# Substitutions in a minibinder against a Rivularia COQ10 START domain protein

The target was the coenzyme Q-binding protein COQ10 START domain-containing protein from an unclassified Rivularia.

Target sequence: MLDFKYSSIINAPVEVVWKFHQRADVVKLLIPPWQSIQVIRREGIFGIGTMTEYRLFLAALSITWVARHTECEEYRFFTEEQISGPFEFWRHQHKFERENNQTRLTDEIIFSLPGGETVDFMSGWLVKSQLEGMFRYRHQVTKRECEYNS

Starting binder: MKKKKILKDALIILILFLVFFPDKLRYFRYMRKARREAKEHGEDTPDLDEDPEFAEKELRQFIRHFIAFLKFFVRILREVLEEERRRRQ

Predicted complex (target, then binder):
């Protein structure tokens, strides 16, 4: 089991940052433009039970990845877990912490790869490197969208 | 056979390198294009990266690790093949 964290300060109130994550198009906004990921469908608006299906394109092959919201506490956190996909286990928590008039947004991912602890140990840094690039982009988009109206 | 299990795990890791390499290339190309377009309009590169060479450094680091891993993989493969040759004799 491996742990990844990315955290930044967003110059907007927690309520603004939380509401941004409730947008119907938020998933598409947060996908990095260099990644070959397609949102196939989303069932639900926001909150526990909301399900999102992605298609990951790997040259001529594609992989389906399905995630579902499993926890939601307004203005505090929400959590997604993989239902079906390339990982052995995947849980992604979004944490919102009020700091003065700003928000500390933290993305934490707990994951494991097929092949067990040996593969996790030898290759987890590859996955973490990809996650870092992805979340750097996602946090920059979040800052741009939330800080624009301040 | 312990070496065959190590080879199987190494194959999974090799696949990860092969899957992620095109993504690293697209990232590098995306960032280079974005910086070029910002320069053509006389603007700073907005909200992309504080280090203008970050994407190139990421790609170079990935290739360095990939080459190191390929050396390890070839060694493990050779050891498995040598062990199998001894068993058949």
């Amino acid at each position: 089991m491996l742990d990844f964290k990315y955290s930044s300060i967003i110059n907007a109130p927690v309520e603004v940052v939380w509401k941004f994550h409730q947008r119907a198009d938020v998933v598409k906004l947060l996908i990095p433009p260099w990644q070959s990921i397609q949102v196939i469908r989303r069932e639900g608006i926001f909150g526990i039970g909301t399900m999102t299906e992605y298609r990951l394109f790997l040259a001529a092959l594609s992989i389906t990845w399905v995630a579902r919201h499993t926890e939601c506490e307004e203005y505090r956190f929400f959590t997604e877990e993989q239902i079906s996909g390339p990982f052995e286990f995947w849980r992604h928590q979004h944490k919102f912490e009020r700091e003065n008039n700003q928000t500390r947004l933290t993305d934490e991912i707990i994951f494991s790869l097929p092949g067990g602890e040996t593969v996790d140990f030898m290759s987890g840094w590859l996955v973490k490197s990809q996650l870092e690039g992805m979340f750097r982009y996602r946090h920059q988009v979040t800052k741009r969208e939330c800080e624009y109206n301040s | 056979m312990k070496k065959k299990k190590i080879l199987k795990d190494a194959l999974i890791i090799l696949i990860l390198f092969l899957v992620f390499f095109p993504d690293k290339l697209r990232y590098f190309r995306y960032m280079r294009k974005a910086r070029r377009e910002a320069k053509e309009h006389g603007e700073d590169t907005p909200d992309l990266d504080e280090d203008p060479e970050f994407a190139e450094k990421e790609l170079r680091q990935f290739i360095r690790h990939f080459i190191a891993f390929l050396k390890f993989f070839v060694r493990i493969l050779r050891e498995v093949l040598e062990e199998e040759r001894r068993r058949r004799q």

All structures and binding outcomes described here were computed, not measured.

## Round 1: Ile12Val + Phe20Met + Phe72Leu

Bearing Ile12Val + Phe20Met + Phe72Leu, the binder was predicted to bind with essentially unchanged strength. On its first helix, Val12 still met target Val119, and Met20 covered target Leu126, Val127 and Gln130 as phenylalanine had. Leu72, on the second helix, only grazed target Met122. These exchanges preserved hydrophobic character, and the starting design remained the incumbent.

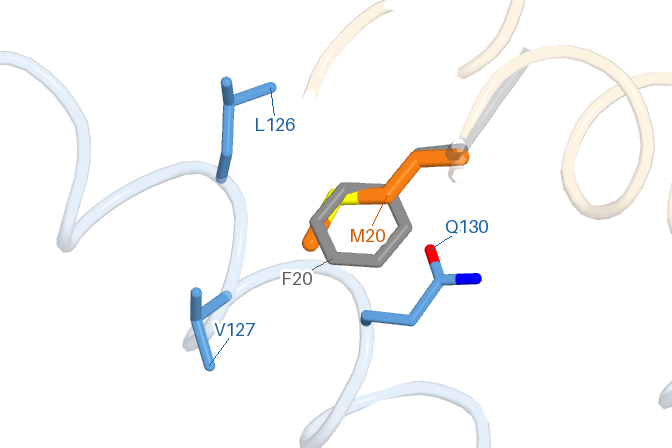
Phe20Met beside target Leu126, Val127 and Gln130, with the old side chain gray, the new one orange and target residues blue. In every panel, a dashed line is a polar contact in that particular model; the text goes by what most predictions agree on, which may be fewer bonds.

## Round 2: Asp9Trp + Lys24Trp

In predicted binding, Asp9Trp + Lys24Trp made the binder far inferior to the incumbent. Asp9 had rested against target Thr118 and Val119, and Lys24 had hydrogen-bonded to target Ser129. The variant could not be placed reliably and was discarded; either bulky indole may have crowded the target helix.

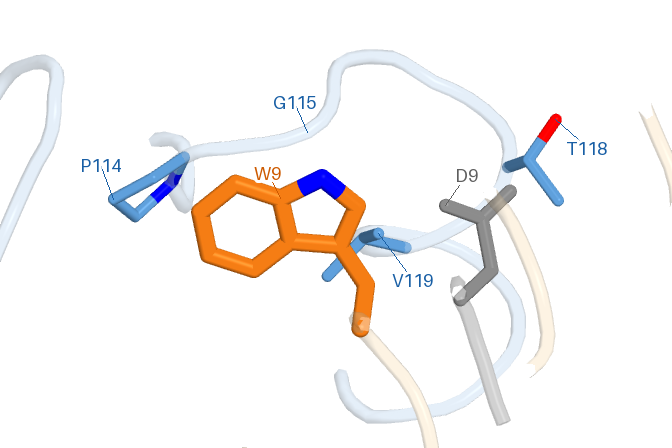
Asp9Trp with target Pro114, Gly115, Thr118 and Val119.

## Round 3: Leu16Phe + Phe62Leu

The Leu16Phe + Phe62Leu variant lost predicted affinity and was dropped. Phe16 pressed against target Leu113 and Ser123, which leucine had only brushed, while position 62 exchanged target Leu126 for Trp125. Losing aromatic cover over that leucine may have outweighed the added packing, though the substitutions were not separated.

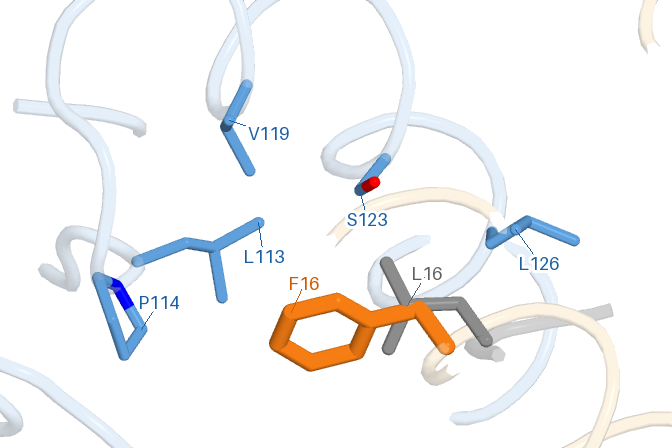
Leu16Phe with target Leu113, Pro114, Val119, Ser123 and Leu126.

## Round 4: Phe20Asn + Asp47Glu + Phe62Lys

With Phe20Asn + Asp47Glu + Phe62Lys, computed affinity decreased, and the incumbent stood. Asn20 hydrogen-bonded to the backbone of target Leu126 but gave up Val127 and Gln130. Lys62 left target Leu126 for Trp125 and a hydrogen bond to Ser129, while Glu47 reached target Arg136 and Gln140. The new polar contacts apparently could not repay the removal of both phenyl rings from a hydrophobic patch.

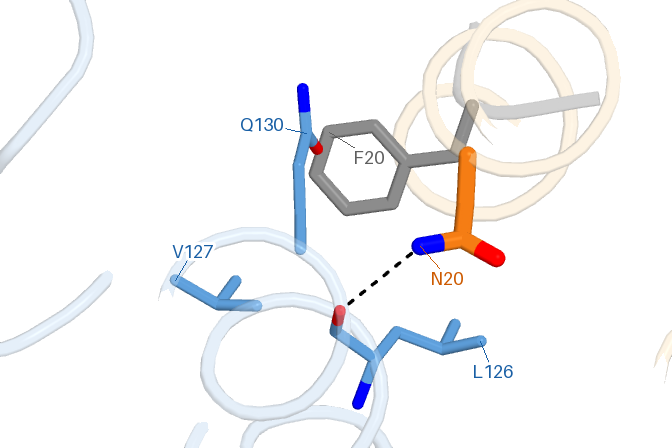
Phe20Asn with target Leu126, Val127 and Gln130.

## Round 5: Asp23Val + Tyr27Met

Once Asp23Val + Tyr27Met was introduced, the design became a tighter binder in the prediction, and the new incumbent. Val23 surrendered a hydrogen bond to target Gln130 and made only glancing contacts. Met27 replaced tyrosine against Trp34, in a target loop, and binder Met31 now joined it there. Removing a charge near the indole or fitting a flexible chain around it could each have helped.

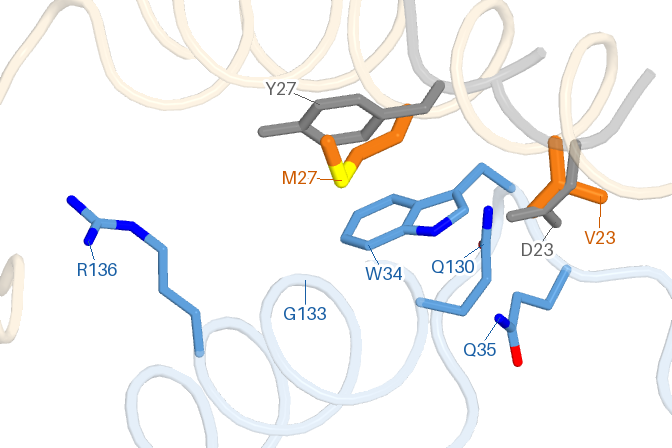
Asp23Val + Tyr27Met with target Trp34, Gln35, Gln130, Gly133 and Arg136.

## Round 6: Met31Tyr

Bearing Met31Tyr, the binder was predicted to bind more strongly, and the substitution was retained. Tyrosine kept methionine's contact with target Trp34 and added a hydrogen bond to target Gln140. A ring tipped with a hydroxyl plausibly suited this spot between an aromatic loop residue and a polar helix face.

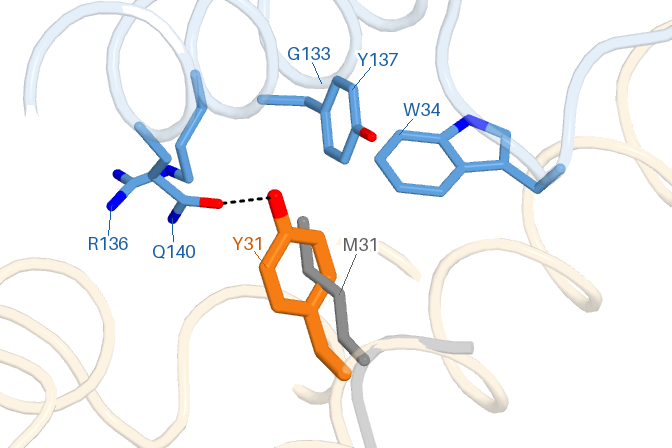
Met31Tyr with target Trp34, Gly133, Arg136, Tyr137 and Gln140.

## Round 7: Ile12Gly + Leu16Glu + Tyr30Trp

For modelled binding, Ile12Gly + Leu16Glu + Tyr30Trp left the binder on par with the incumbent, which stayed. Gly12 lost a faint contact with target Val119, and Glu16 traded packing on target Leu126 for a hydrogen bond to Ser123. Trp30 kept target Pro33 and Trp34 and extended to Tyr137. Gains and losses may have cancelled.

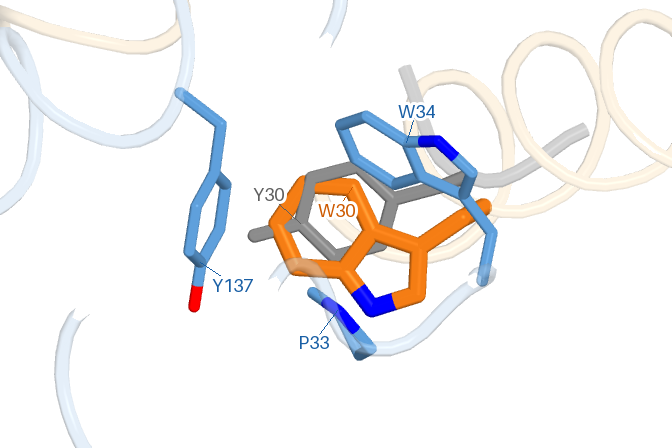
Tyr30Trp with target Pro33, Trp34 and Tyr137.

## Round 8: Leu16Ile + Phe17Leu + Tyr30Lys

The Leu16Ile + Phe17Leu + Tyr30Lys variant lost much of its predicted affinity and was rejected. No dependable binding arrangement emerged. Leu16 had lain against target Ser123 and Leu126, Phe17 against Trp125 and Leu126, and Tyr30 against Pro33 and Trp34. Removing rings from both the helix and loop contacts may have been too costly.

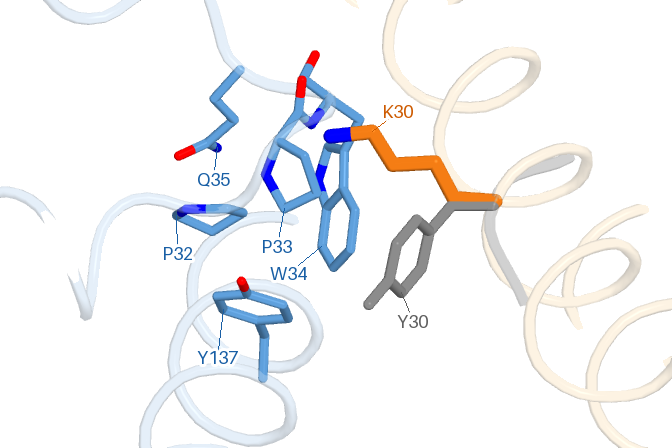
Tyr30Lys, laid onto the earlier design's pose, with target Pro32, Pro33, Trp34, Gln35 and Tyr137.

## Round 9: Lys24Tyr + Tyr30Phe + Asp47Ala

With Lys24Tyr + Tyr30Phe + Asp47Ala, expected affinity stayed about level, so none was adopted. Tyr24 hydrogen-bonded to target Ser129, as lysine had, and also to Gln130. Phe30 preserved the packing on target Pro33 and Trp34, suggesting that the hydroxyl was dispensable. Ala47, like aspartate, scarcely reached target Gln140.

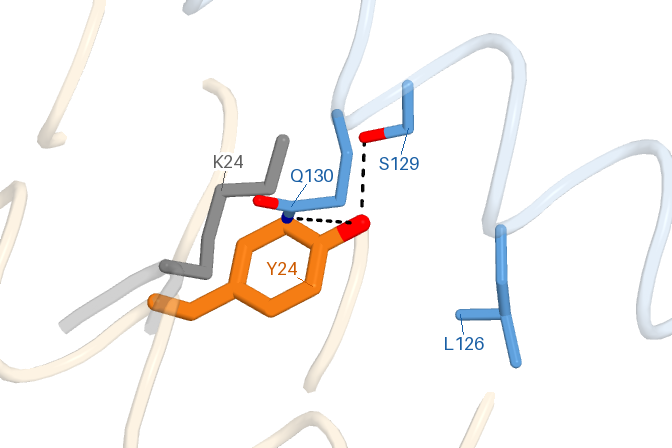
Lys24Tyr with target Leu126, Ser129 and Gln130.

## Round 10: Met27Val

Once Met27Val was introduced, the design became a weaker binder in the model, and methionine stayed. Both residues touched target Trp34, so the contacts alone did not explain the decline. Short, branched valine may have fitted the indole less closely, and it generally favors helices less than methionine does.

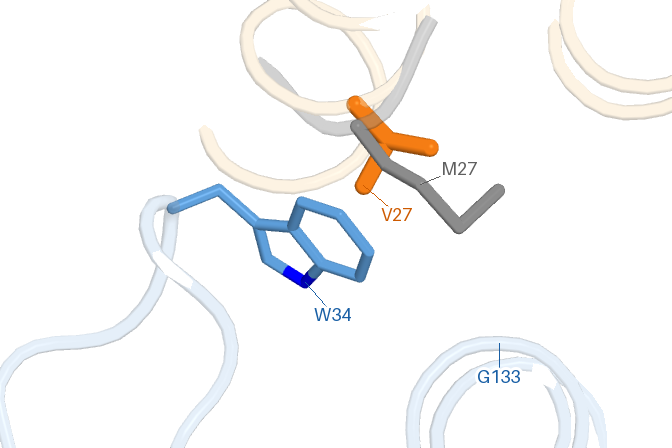
Met27Val with target Trp34 and Gly133.

## Round 11: Phe17Tyr + Arg26Ile + His65Phe

Bearing Phe17Tyr + Arg26Ile + His65Phe, the binder was predicted to bind far less strongly and was set aside. Tyr17 kept target Leu126 but lost Trp125, against which Phe65 replaced histidine. Ile26 still touched target Trp34 but could not reproduce arginine's hydrogen bond to its backbone. That bond may have anchored the loop, although no substitution could be blamed individually.

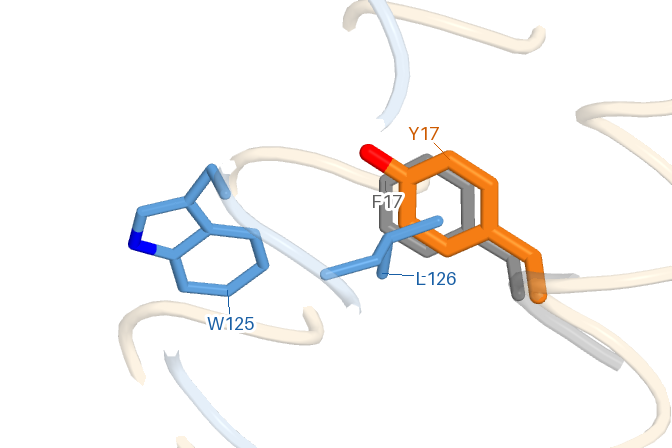
Phe17Tyr with target Trp125 and Leu126.

## Round 12: Asp47Glu + Gln61His

In computed binding, Asp47Glu + Gln61His put the binder level with the incumbent, and neither was kept. The longer Glu47 lay against target Gln140 and Arg144 without forming a salt bridge, while His61 made less contact with target Trp125 than glutamine had.

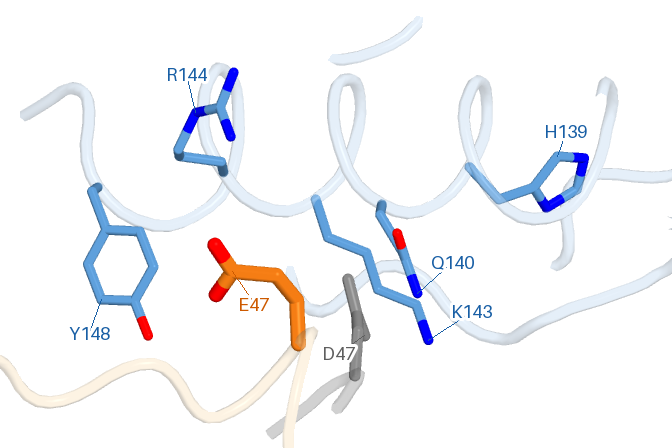
Asp47Glu with target His139, Gln140, Lys143, Arg144 and Tyr148.

## Round 13: Gln61Ala

The Gln61Ala variant roughly kept its predicted affinity, leaving the incumbent in place. Alanine gave up most of glutamine's contact with target Trp125, which implied that this second-helix position contributed little.

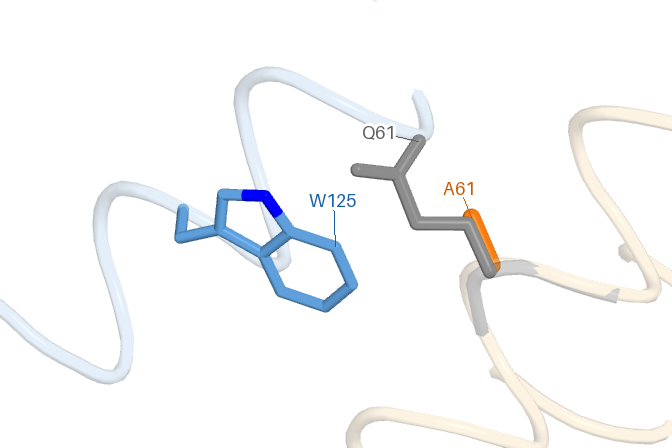
Gln61Ala with target Trp125.

## Round 14: Ile13Val + Asp51Asn + Glu53Ala

With Ile13Val + Asp51Asn + Glu53Ala, modelled affinity increased, and all were carried forward. Val13 preserved the packing on target Met122 and Ser123, and position 53 stayed clear of the target. Whereas Asp51 had only skimmed target Arg136, Asn51 hydrogen-bonded to it and to Gln140. An amide both donates and accepts hydrogen bonds, making this a plausible but unisolated source of the gain.

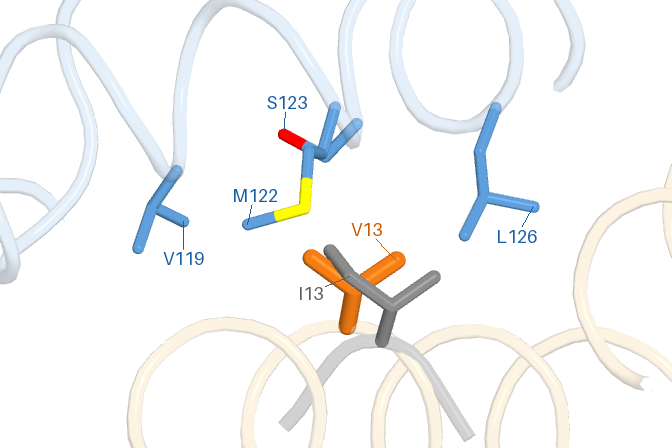
Ile13Val with target Val119, Met122, Ser123 and Leu126.

## Round 15: Lys24His

Once Lys24His was introduced, predicted binding became neither appreciably tighter nor weaker, and lysine stayed. Histidine lost the hydrogen bond to the backbone of target Ser129 but bonded to its side chain and to Gln130. The site seemed to accept different hydrogen-bonding groups.

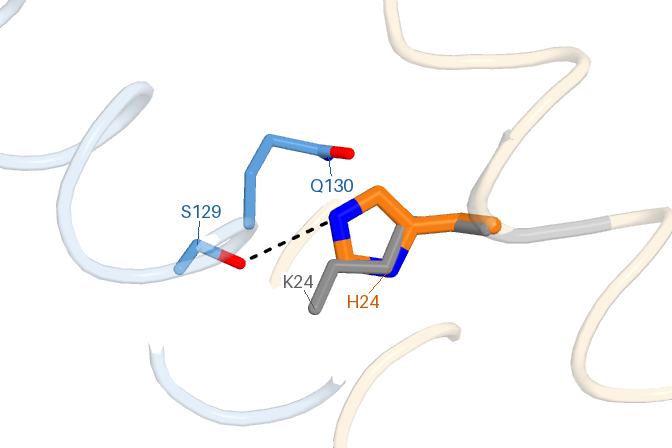
Lys24His with target Ser129 and Gln130.

## Round 16: Asp9Ala + Phe17Tyr + Asp47Glu

Bearing Asp9Ala + Phe17Tyr + Asp47Glu, the binder was predicted to bind more strongly and became the incumbent. Helix-favoring Ala9 kept target Thr118 but released Val119, and Tyr17 still lay against target Leu126. Glu47 now formed a salt bridge with target Arg144. This may have helped, but the same substitution had brought no evident gain in round 12, so its value probably depended on context. Tyr17's presence here also suggested that it alone had not caused the loss in round 11.

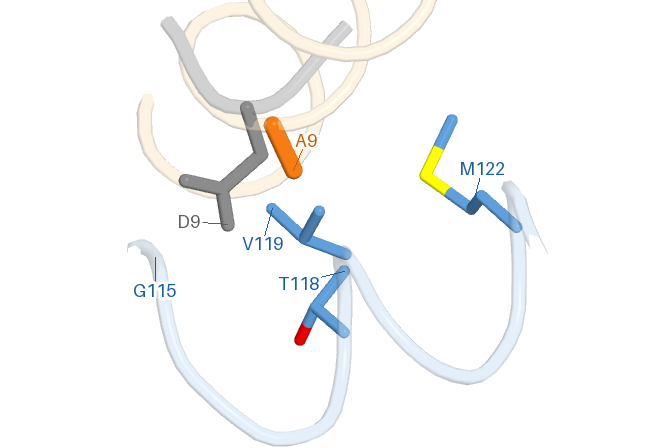
Asp9Ala with target Gly115, Thr118, Val119 and Met122.

## Round 17: Glu47Lys + Glu50Pro

In predicted binding, Glu47Lys + Glu50Pro made the binder inferior to the incumbent, and both were rejected. Lys47 lost the salt bridge and set a positive charge near target Arg144. Pro50 lost a marginal contact with target Arg136, and binder Asn51 lost its hydrogen bonds. Charge repulsion, distortion of the second helix by proline, or both could have been responsible.

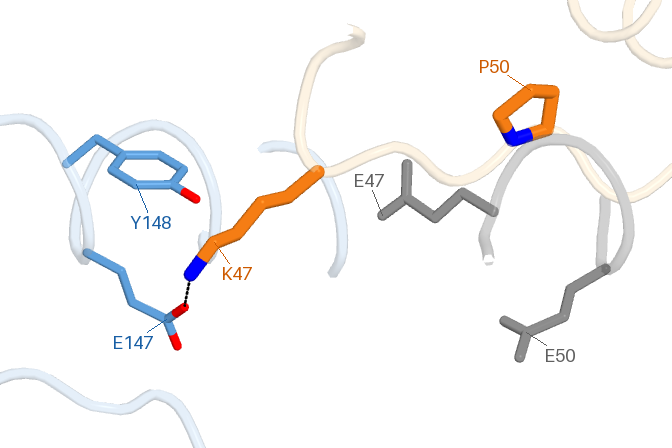
Glu47Lys + Glu50Pro, with the old binder laid onto the new pose, beside target Glu147 and Tyr148.

## The resulting design

The best design came from round 16 and was predicted to bind far more strongly than the start, with a confidently modelled interface. It carried Asp9Ala + Ile13Val + Phe17Tyr + Asp23Val + Tyr27Met + Met31Tyr + Asp47Glu + Asp51Asn + Glu53Ala.

Final binder: MKKKKILKAALIVLILYLVFFPVKLRMFRYYRKARREAKEHGEDTPELDENPAFAEKELRQFIRHFIAFLKFFVRILREVLEEERRRRQ

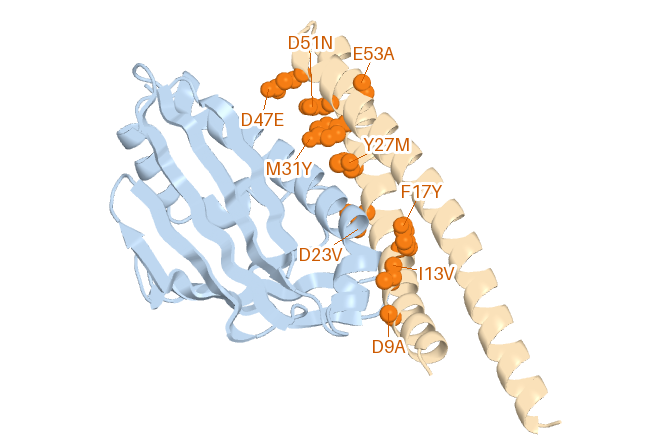
The final complex, with the target pale blue, the binder pale orange and side chains that differ from the start as orange spheres.

## What the target asked of a binder

The predictions favored large hydrophobic side chains over target Trp125, Leu126 and Val127, supplied by binder Tyr17, Phe20 and Phe62, with His65 alongside. Smaller residues sufficed at binder positions 9, 12 and 13, facing target Thr118 to Ser123. Around target Trp34, they favored methionine at binder position 27, an aromatic ring at 30, tyrosine at 31 and the backbone-bonding Arg26, with Val23 nearby.

The target's polar surface appeared to suit hydrogen-bonding partners: binder Lys24 and Glu58 at Ser129, Asn51 at Arg136 and Gln140, and Glu47 at Arg144. Binder position 61 tolerated change.

The predictions disfavored valine at binder position 27. They also disfavored combinations containing tryptophans at 9 and 24, polar residues at 20 and 62, phenylalanine at 16 with leucine at 62, loss of the rings at 17 and 30, loss of Arg26, or lysine at 47 with proline at 50, although these warnings applied to groups of substitutions rather than to any one alone.